# Tuning a minibinder against a DUF1289 protein

The target was a DUF1289 domain-containing protein from Gammaproteobacteria. The surface covered by the binder consisted of a long loop, rich in cysteine and aliphatic side chains, and one side of the helix that followed it. The binder was a 94-residue minibinder with four helices. All structures and binding effects described here were computed, and none was measured.

Target sequence: MNDESNSACRGRDERPLSPCVLICTLDEDRICLGCGRSLEQISRWALLDKDEQWAIVDQLSATAAAD

Starting binder: PPSKRERRKRILREEIERHREDIEEFREAVERGDAERIARTLKKIAEKLPVHDPELDQILAEAEAMGEKERERYLRKNGRHMMENHDKLIAAVQ

In silico complex, binder last:
Amino acid sequence: MNDESNSACRGRDERPLSPCVLICTLDEDRICLGCGRSLEQISRWALLDKDEQWAIVDQLSATAAAD
Amino acid sequence: PPSKRERRKRILREEIERHREDIEEFREAVERGDAERIARTLKKIAEKLPVHDPELDQILAEAEAMGEKERERYLRKNGRHMMENHDKLIAAVQ
């Protein structure tokens, strides 16, 4: 039985899982010290489409790797 | 004066300790797969955070709209992911 998720480079058909780390403390620039999202990104997360959410997840992953 | 990185780590360590008991209750609920307890402990964490995160409210609301099997699977999946995020944070601020 073929896995449809592997056949078409469609790994992002669904919204990403939350980047929340259960600690939401902001720095002076209103960036969450835990997850790295801005207050605006956190507040608007549910309003974003999935492409926008994945872009944020990718940004967070790239920033973490660079650290 | 300490660097921004060291100040960030100190602040995060203090916040992690402040919420330790609530986070451990949530972790145990996720490990057991107890949907009602997962939802209850997540709501308690969300209410105590200094920044309102509407995504947590959305997860709880969506779970309530599901049947029992789907609710358990949904809450467990999200809970495991958030605990993985939290544990990575703990490791990063050692």
């Amino acid at each position: 039985m073929n896995d449809e998720s592997n056949s078409a480079c469609r790994g992002r058909d669904e919204r990403p899982l939350s980047p929340c780390v259960l600690i939401c403390t902001l720095d002076e620039d209103r960036i969450c010290l835990g997850c790295g999202r801005s207050l605006e990104q956190i507040s608007r997360w549910a309003l974003l489409d999935k492409d926008e959410q994945w872009a944020i997840v990718d940004q967070l992953s790239a920033t973490a790797a660079a650290d | 004066p300490p660097s921004k990185r060291e100040r960030r780590k100190r602040i995060l360590r203090e916040e992690i300790e402040r919420h330790r008991e609530d986070i451990e209750e949530f972790r145990e609920a996720v490990e057991r797969g107890d949907a009602e307890r997962i939802a209850r402990t997540l709501k308690k964490i969300a209410e105590k955070l200094p920044v309102h995160d509407p995504e947590l409210d959305q997860i709880l609301a969506e779970a309530e709209a599901m049947g029992e099997k789907e609710r358990e699977r949904y809450l467990r999946k999200n809970g495991r992911h958030m605990m993985e995020n939290h544990d990575k944070l703990i490791a990063a601020v050692q």

At the outset, binder helices 1 and 4 flanked target residues V21, L22 and I23, while helix 3 and the loop before it faced the target's C24, R37 and I42. Each variant carried mutations in the binder and was compared with the current lead, initially the starting design.

## The rim and the loop after helix 2

K43R, in helix 2, left predicted affinity essentially unchanged. Neither lysine nor arginine made a lasting contact with the target, and the swap conserved the positive charge. The starting design remained the lead.

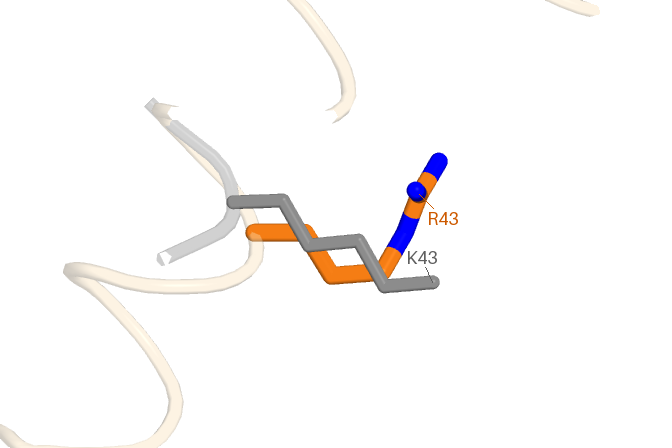
K43R is shown with no target residue near enough to draw; close-ups color the old side chain gray, the new one orange and target residues blue. These views use one predicted model apiece and draw its polar contacts as dashes; the description keeps to bonds found in a majority of the models.

For N78H, in helix 4, the predicted effect was positive. Histidine, like asparagine, only grazed target L17. Elsewhere, binder L49 gained contact with target I23 and binder V51 with target I42, while binder E55 lost its hydrogen bond to target S18 and its salt bridge to target R37. A small resettling toward hydrophobic packing may have helped, though the contacts at position 78 did not explain the gain. This variant became the current lead.

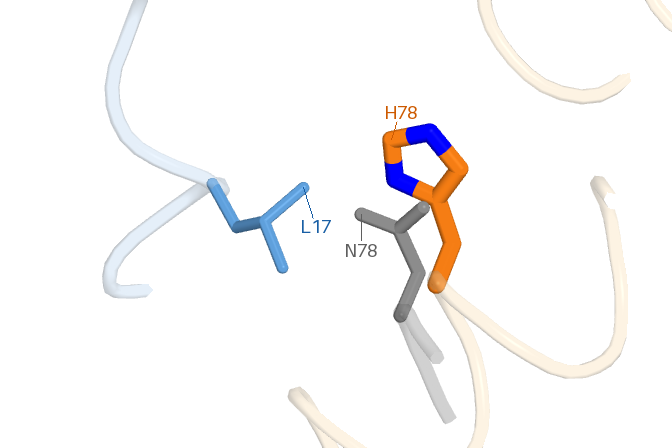
N78H is shown beside target L17.

With K48G+L49M, predicted affinity increased, and both mutations were carried forward. Position 48, at the end of helix 2, made no steady target contact before or after. In the adjoining loop, L49 had rested on target I23, whereas M49 lay against target L22 and C24. The longer, more flexible methionine may have fitted this nonpolar patch better, but glycine could also have eased the turn out of the helix.

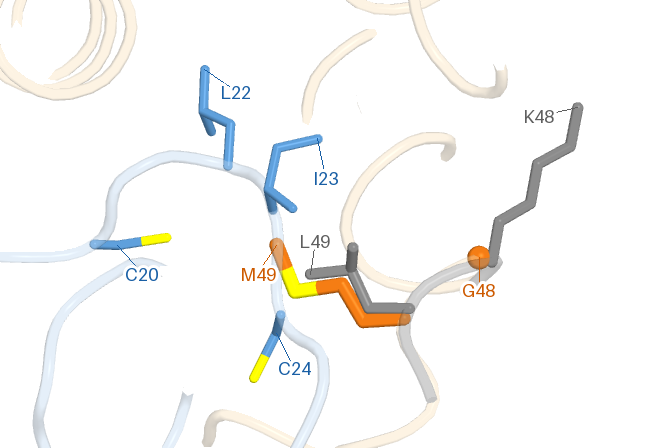
L49M and K48G are shown with target C20, L22, I23 and C24.

R8I+P54M was computed to be unfavorable and was dropped. In helix 1, I8 still touched target L33 but could not replace the arginine's hydrogen bond to that residue's backbone. In helix 3, P54 had packed against target S43, which M54 only brushed. Binder H52 gained contacts, but the salt bridge from binder D53 to target R37 disappeared, as did packing by binder I45 and P50. The lost hydrogen bond or a loop rearranged without its rigid proline could have been responsible.

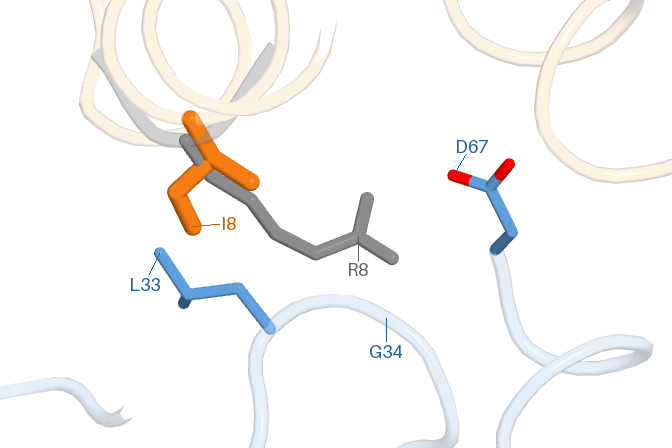
R8I is shown with target L33, G34 and D67.

## Around the target's C20, L22 and I23

E15Q+F26V, both in helix 1, had a strongly negative predicted effect. Q15 leaned on target I23 as glutamate had, but V26 fell short of target L22, which the phenylalanine ring had covered. Binder I16 also lost touch with target I23. The missing ring was the likelier cause, although the pairing left this unproven.

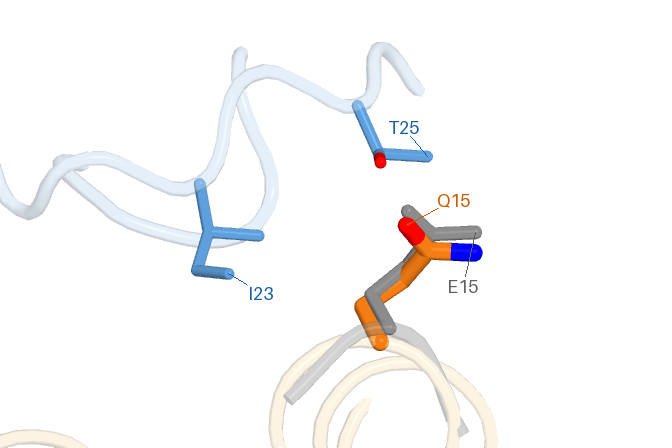
E15Q is shown with target I23 and T25.

M82F+L89I, in helix 4, was computed to be neutral and was not kept. F82 preserved the methionine's contacts with target C20 and L22 and added target S18. I89 retained target V21 and G34 but gave up target I23, as did binder I16. Either both substitutions were tolerated or their effects cancelled.

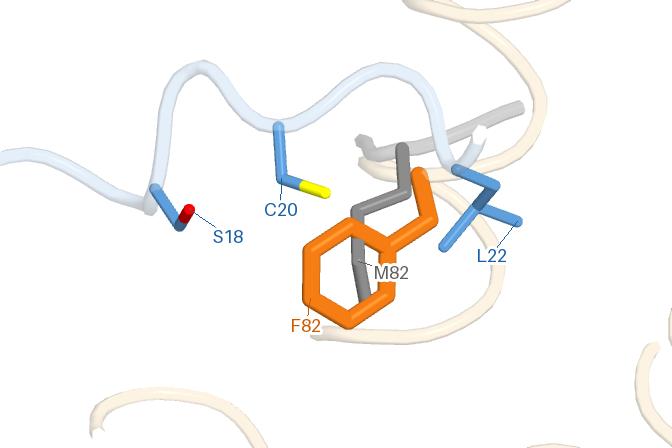
M82F is shown with target S18, C20 and L22.

Predicted affinity decreased sharply with L56R, in helix 3. Leucine had packed against target C20, whereas arginine only skimmed target C20, L22 and C24. Binder I45 and M49 both came away from target L22, and new contacts elsewhere did not compensate. A long, charged side chain probably suited this nonpolar spot poorly and disturbed its neighbors.

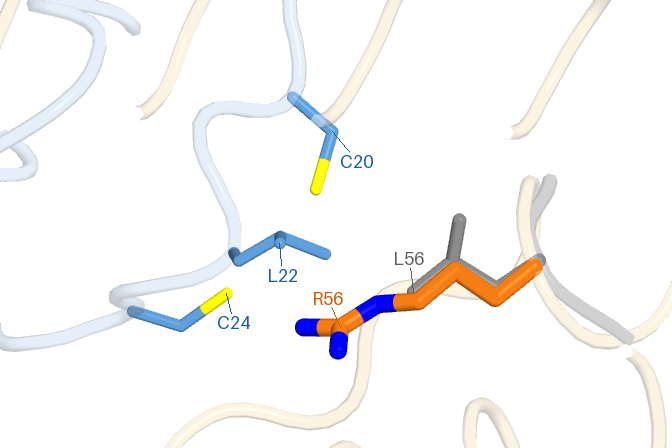
L56R is shown with target C20, L22 and C24.

K4H+E15L, in helix 1, made no appreciable difference to predicted affinity, so the lead stayed. Position 4 had no steady target contact with either residue, and L15 rested on target I23 just as E15 had. Binder V51 lost contact with target L39. Position 15 apparently did not need its charge, which added to the suspicion on F26V earlier.

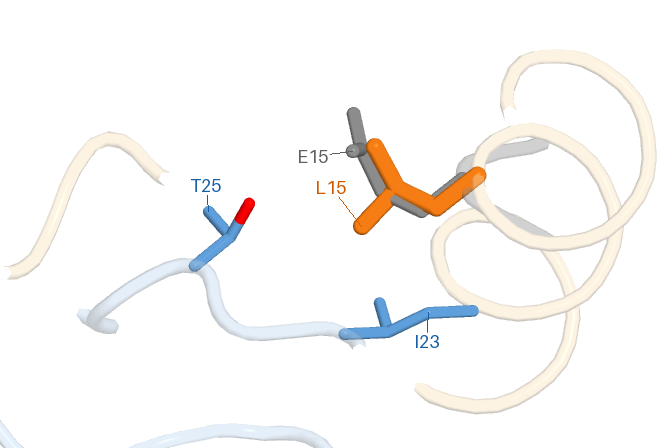
E15L is shown with target I23 and T25.

F26W+L56I was computed to be highly unfavorable. W26 still covered target L22, but I56 only grazed target C20 and L22 in place of leucine's firm contact with C20. Isoleucine branches closer to the backbone, so shape may have mattered here as well as hydrophobicity. Crowding by the larger tryptophan could not be excluded.

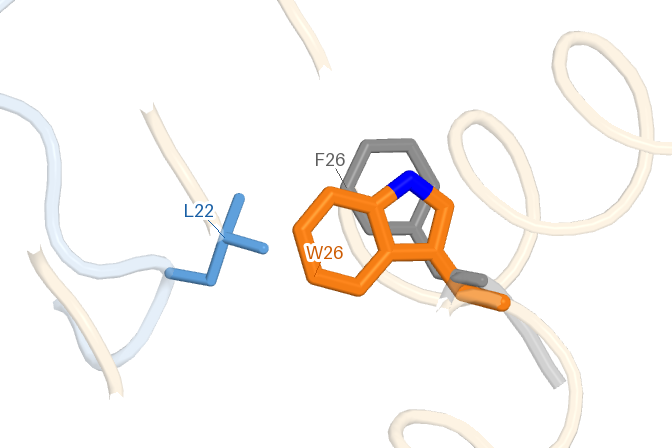
F26W is shown against target L22.

For L56V+L89I, the predicted effect was strongly negative. The short V56 made no steady target contact. I89 again held target V21 and G34 without I23, and binder H19 also lost target I23. Since L89I had appeared in a neutral pair, valine was the more probable culprit. Every replacement of L56 had loosened the contact with target C20.

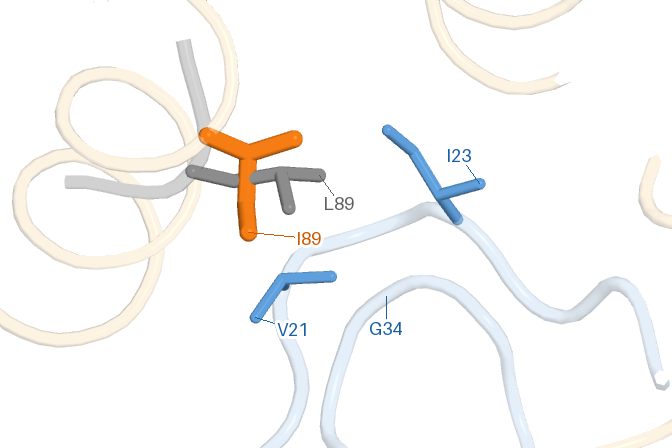
L89I is shown with target V21, I23 and G34.

## Polar contacts and the edges of the site

With E15S+D53T, predicted affinity decreased. S15 traded packing on target I23 for a hydrogen bond to target T25. In the loop before helix 3, T53 kept contact with target I42 but lacked the charge for aspartate's salt bridge to target R37. Binder E55 took over that arginine, while binder R8 exchanged its hydrogen bond to target L33 for a salt bridge to target D27. The new polar contacts apparently did not offset the losses, which included packing by binder P50 and V51.

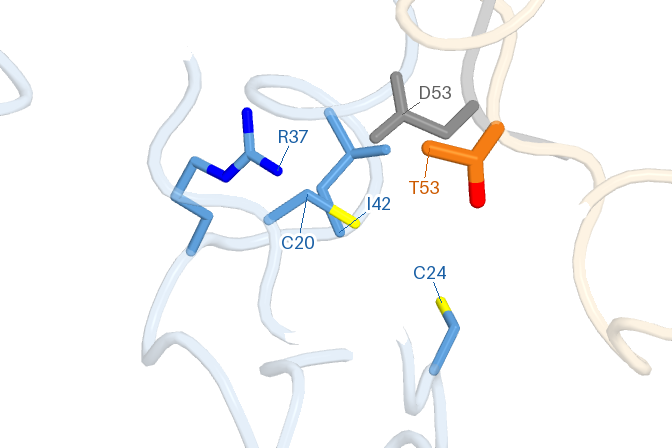
D53T is shown with target C20, C24, R37 and I42.

P1G+V30I was computed to be favorable and became the current lead. Neither the N-terminal residue nor position 30, in helix 1, made a steady target contact before or after. The contacts therefore offered no explanation, and better packing within the binder was only a possibility.

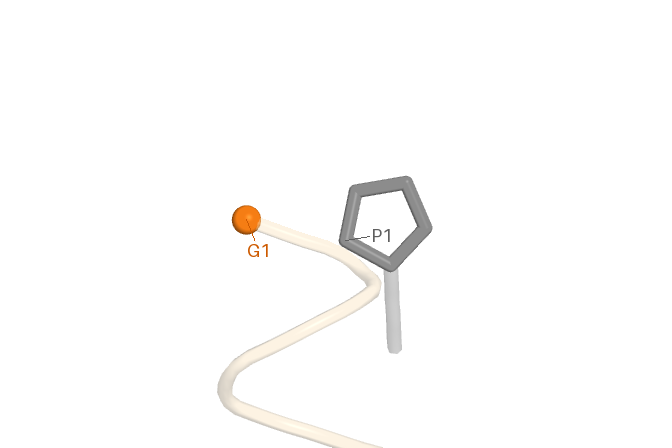
P1G is shown with the old binder superposed on the new pose and no target residue near enough to draw.

The predicted effect of E55Y+H86Q was negative. In the current lead, E55 of helix 3 formed a salt bridge with target R15 and lay against target W45. Tyrosine spread over target S18, W45 and A46 but gave up the salt bridge. In helix 4, Q86 preserved the histidine's hydrogen bond to the backbone of target V21 but lost its packing on target I23, as did binder L89. Either mutation could have contributed.

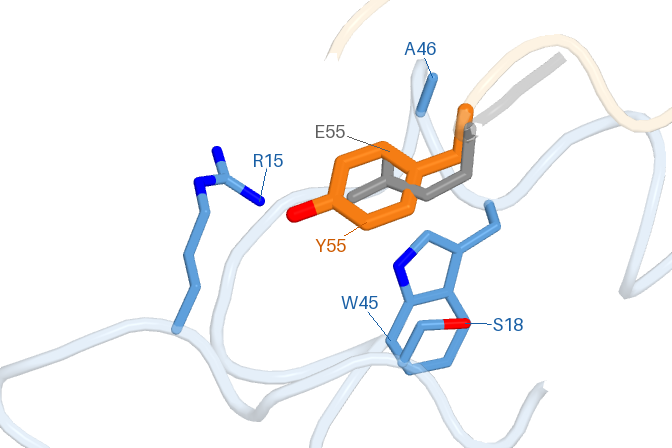
E55Y is shown with target R15, S18, W45 and A46.

L89V, in helix 4, decreased predicted affinity. Leucine had spanned target V21, I23 and G34, whereas valine reached only V21. The shorter side chain probably left too much of this patch uncovered.

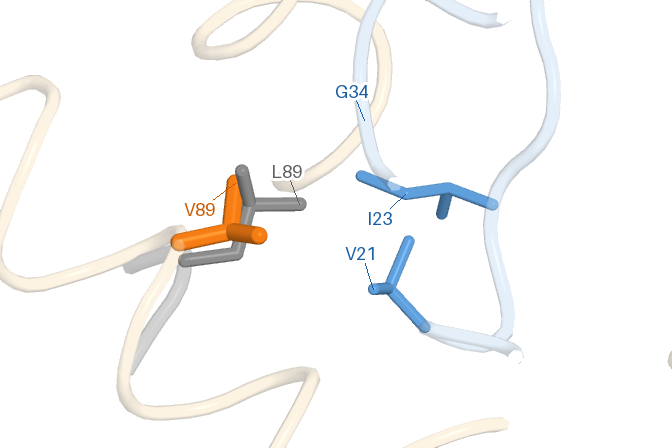
L89V is shown with target V21, I23 and G34.

P50Q, in the loop after helix 2, had a negligible predicted effect and was not adopted. Proline had packed on target C24. Glutamine, which has the backbone NH that proline lacks, formed a backbone-to-backbone hydrogen bond with target C24 and also bonded to the backbone of target L26. These bonds may simply have balanced the lost packing, including that of binder I16 on target I23.

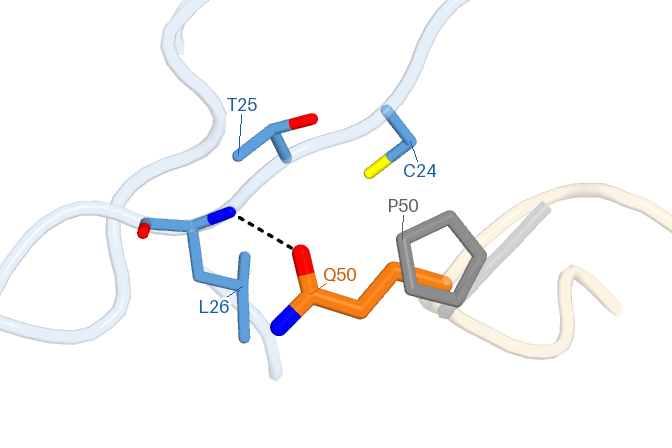
P50Q is shown with target C24, T25 and L26.

E55L, in helix 3, was computed to be very unfavorable. Leucine touched target S18 and W45, and binder P54 and H81 gained contacts, but the salt bridge to target R15 was gone. As with tyrosine, added nonpolar contact apparently could not stand in for an acidic group near the target's arginines.

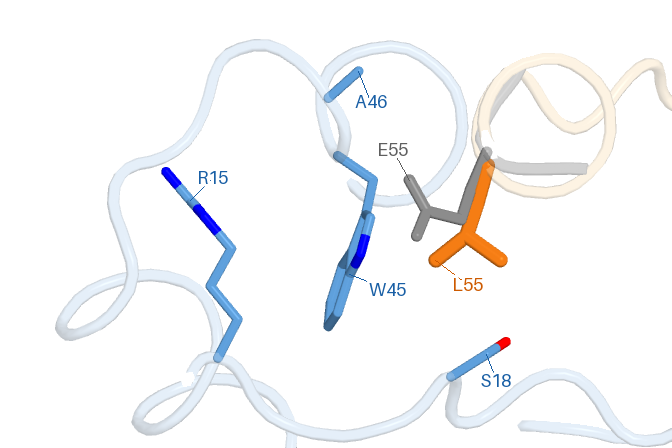
E55L is shown with target R15, S18, W45 and A46.

## The interface as a whole

The best design carried P1G+V30I+K48G+L49M+N78H. Its predicted affinity was far higher than that of the starting design, and its interface was modelled with confidence.

Final binder: GPSKRERRKRILREEIERHREDIEEFREAIERGDAERIARTLKKIAEGMPVHDPELDQILAEAEAMGEKERERYLRKHGRHMMENHDKLIAAVQ

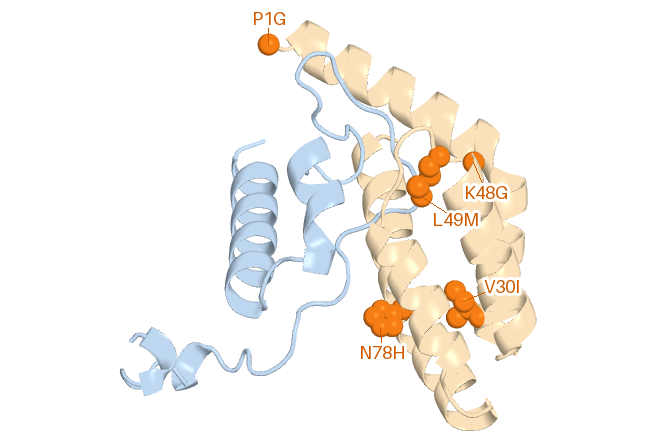
The final complex is shown with the target in pale blue, the binder in pale orange and the side chains that differ from the start as orange spheres.

The predictions favored a close hydrophobic fit around target C20 through C24. Binder F26, I45, M49 and M82 gathered around target L22, while L89 spanned target V21, I23 and G34, and V51 reached from the target's loop to its helix. Leucine was the preferred residue at binder position 56, although its contact with target C20 was no longer steady in the final model.

Around this core, binder H81, N85, H86 and R8 hydrogen-bonded to the target's backbone. Acidic side chains were favored at binder position 55, opposite target R15, and less certainly at 53, opposite target R37. Positions 15, 43 and 50 appeared more permissive. The predictions argued against shortening L89, putting a charged or beta-branched residue at 56, trading E55 for a hydrophobic side chain and, more tentatively, removing the ring at 26.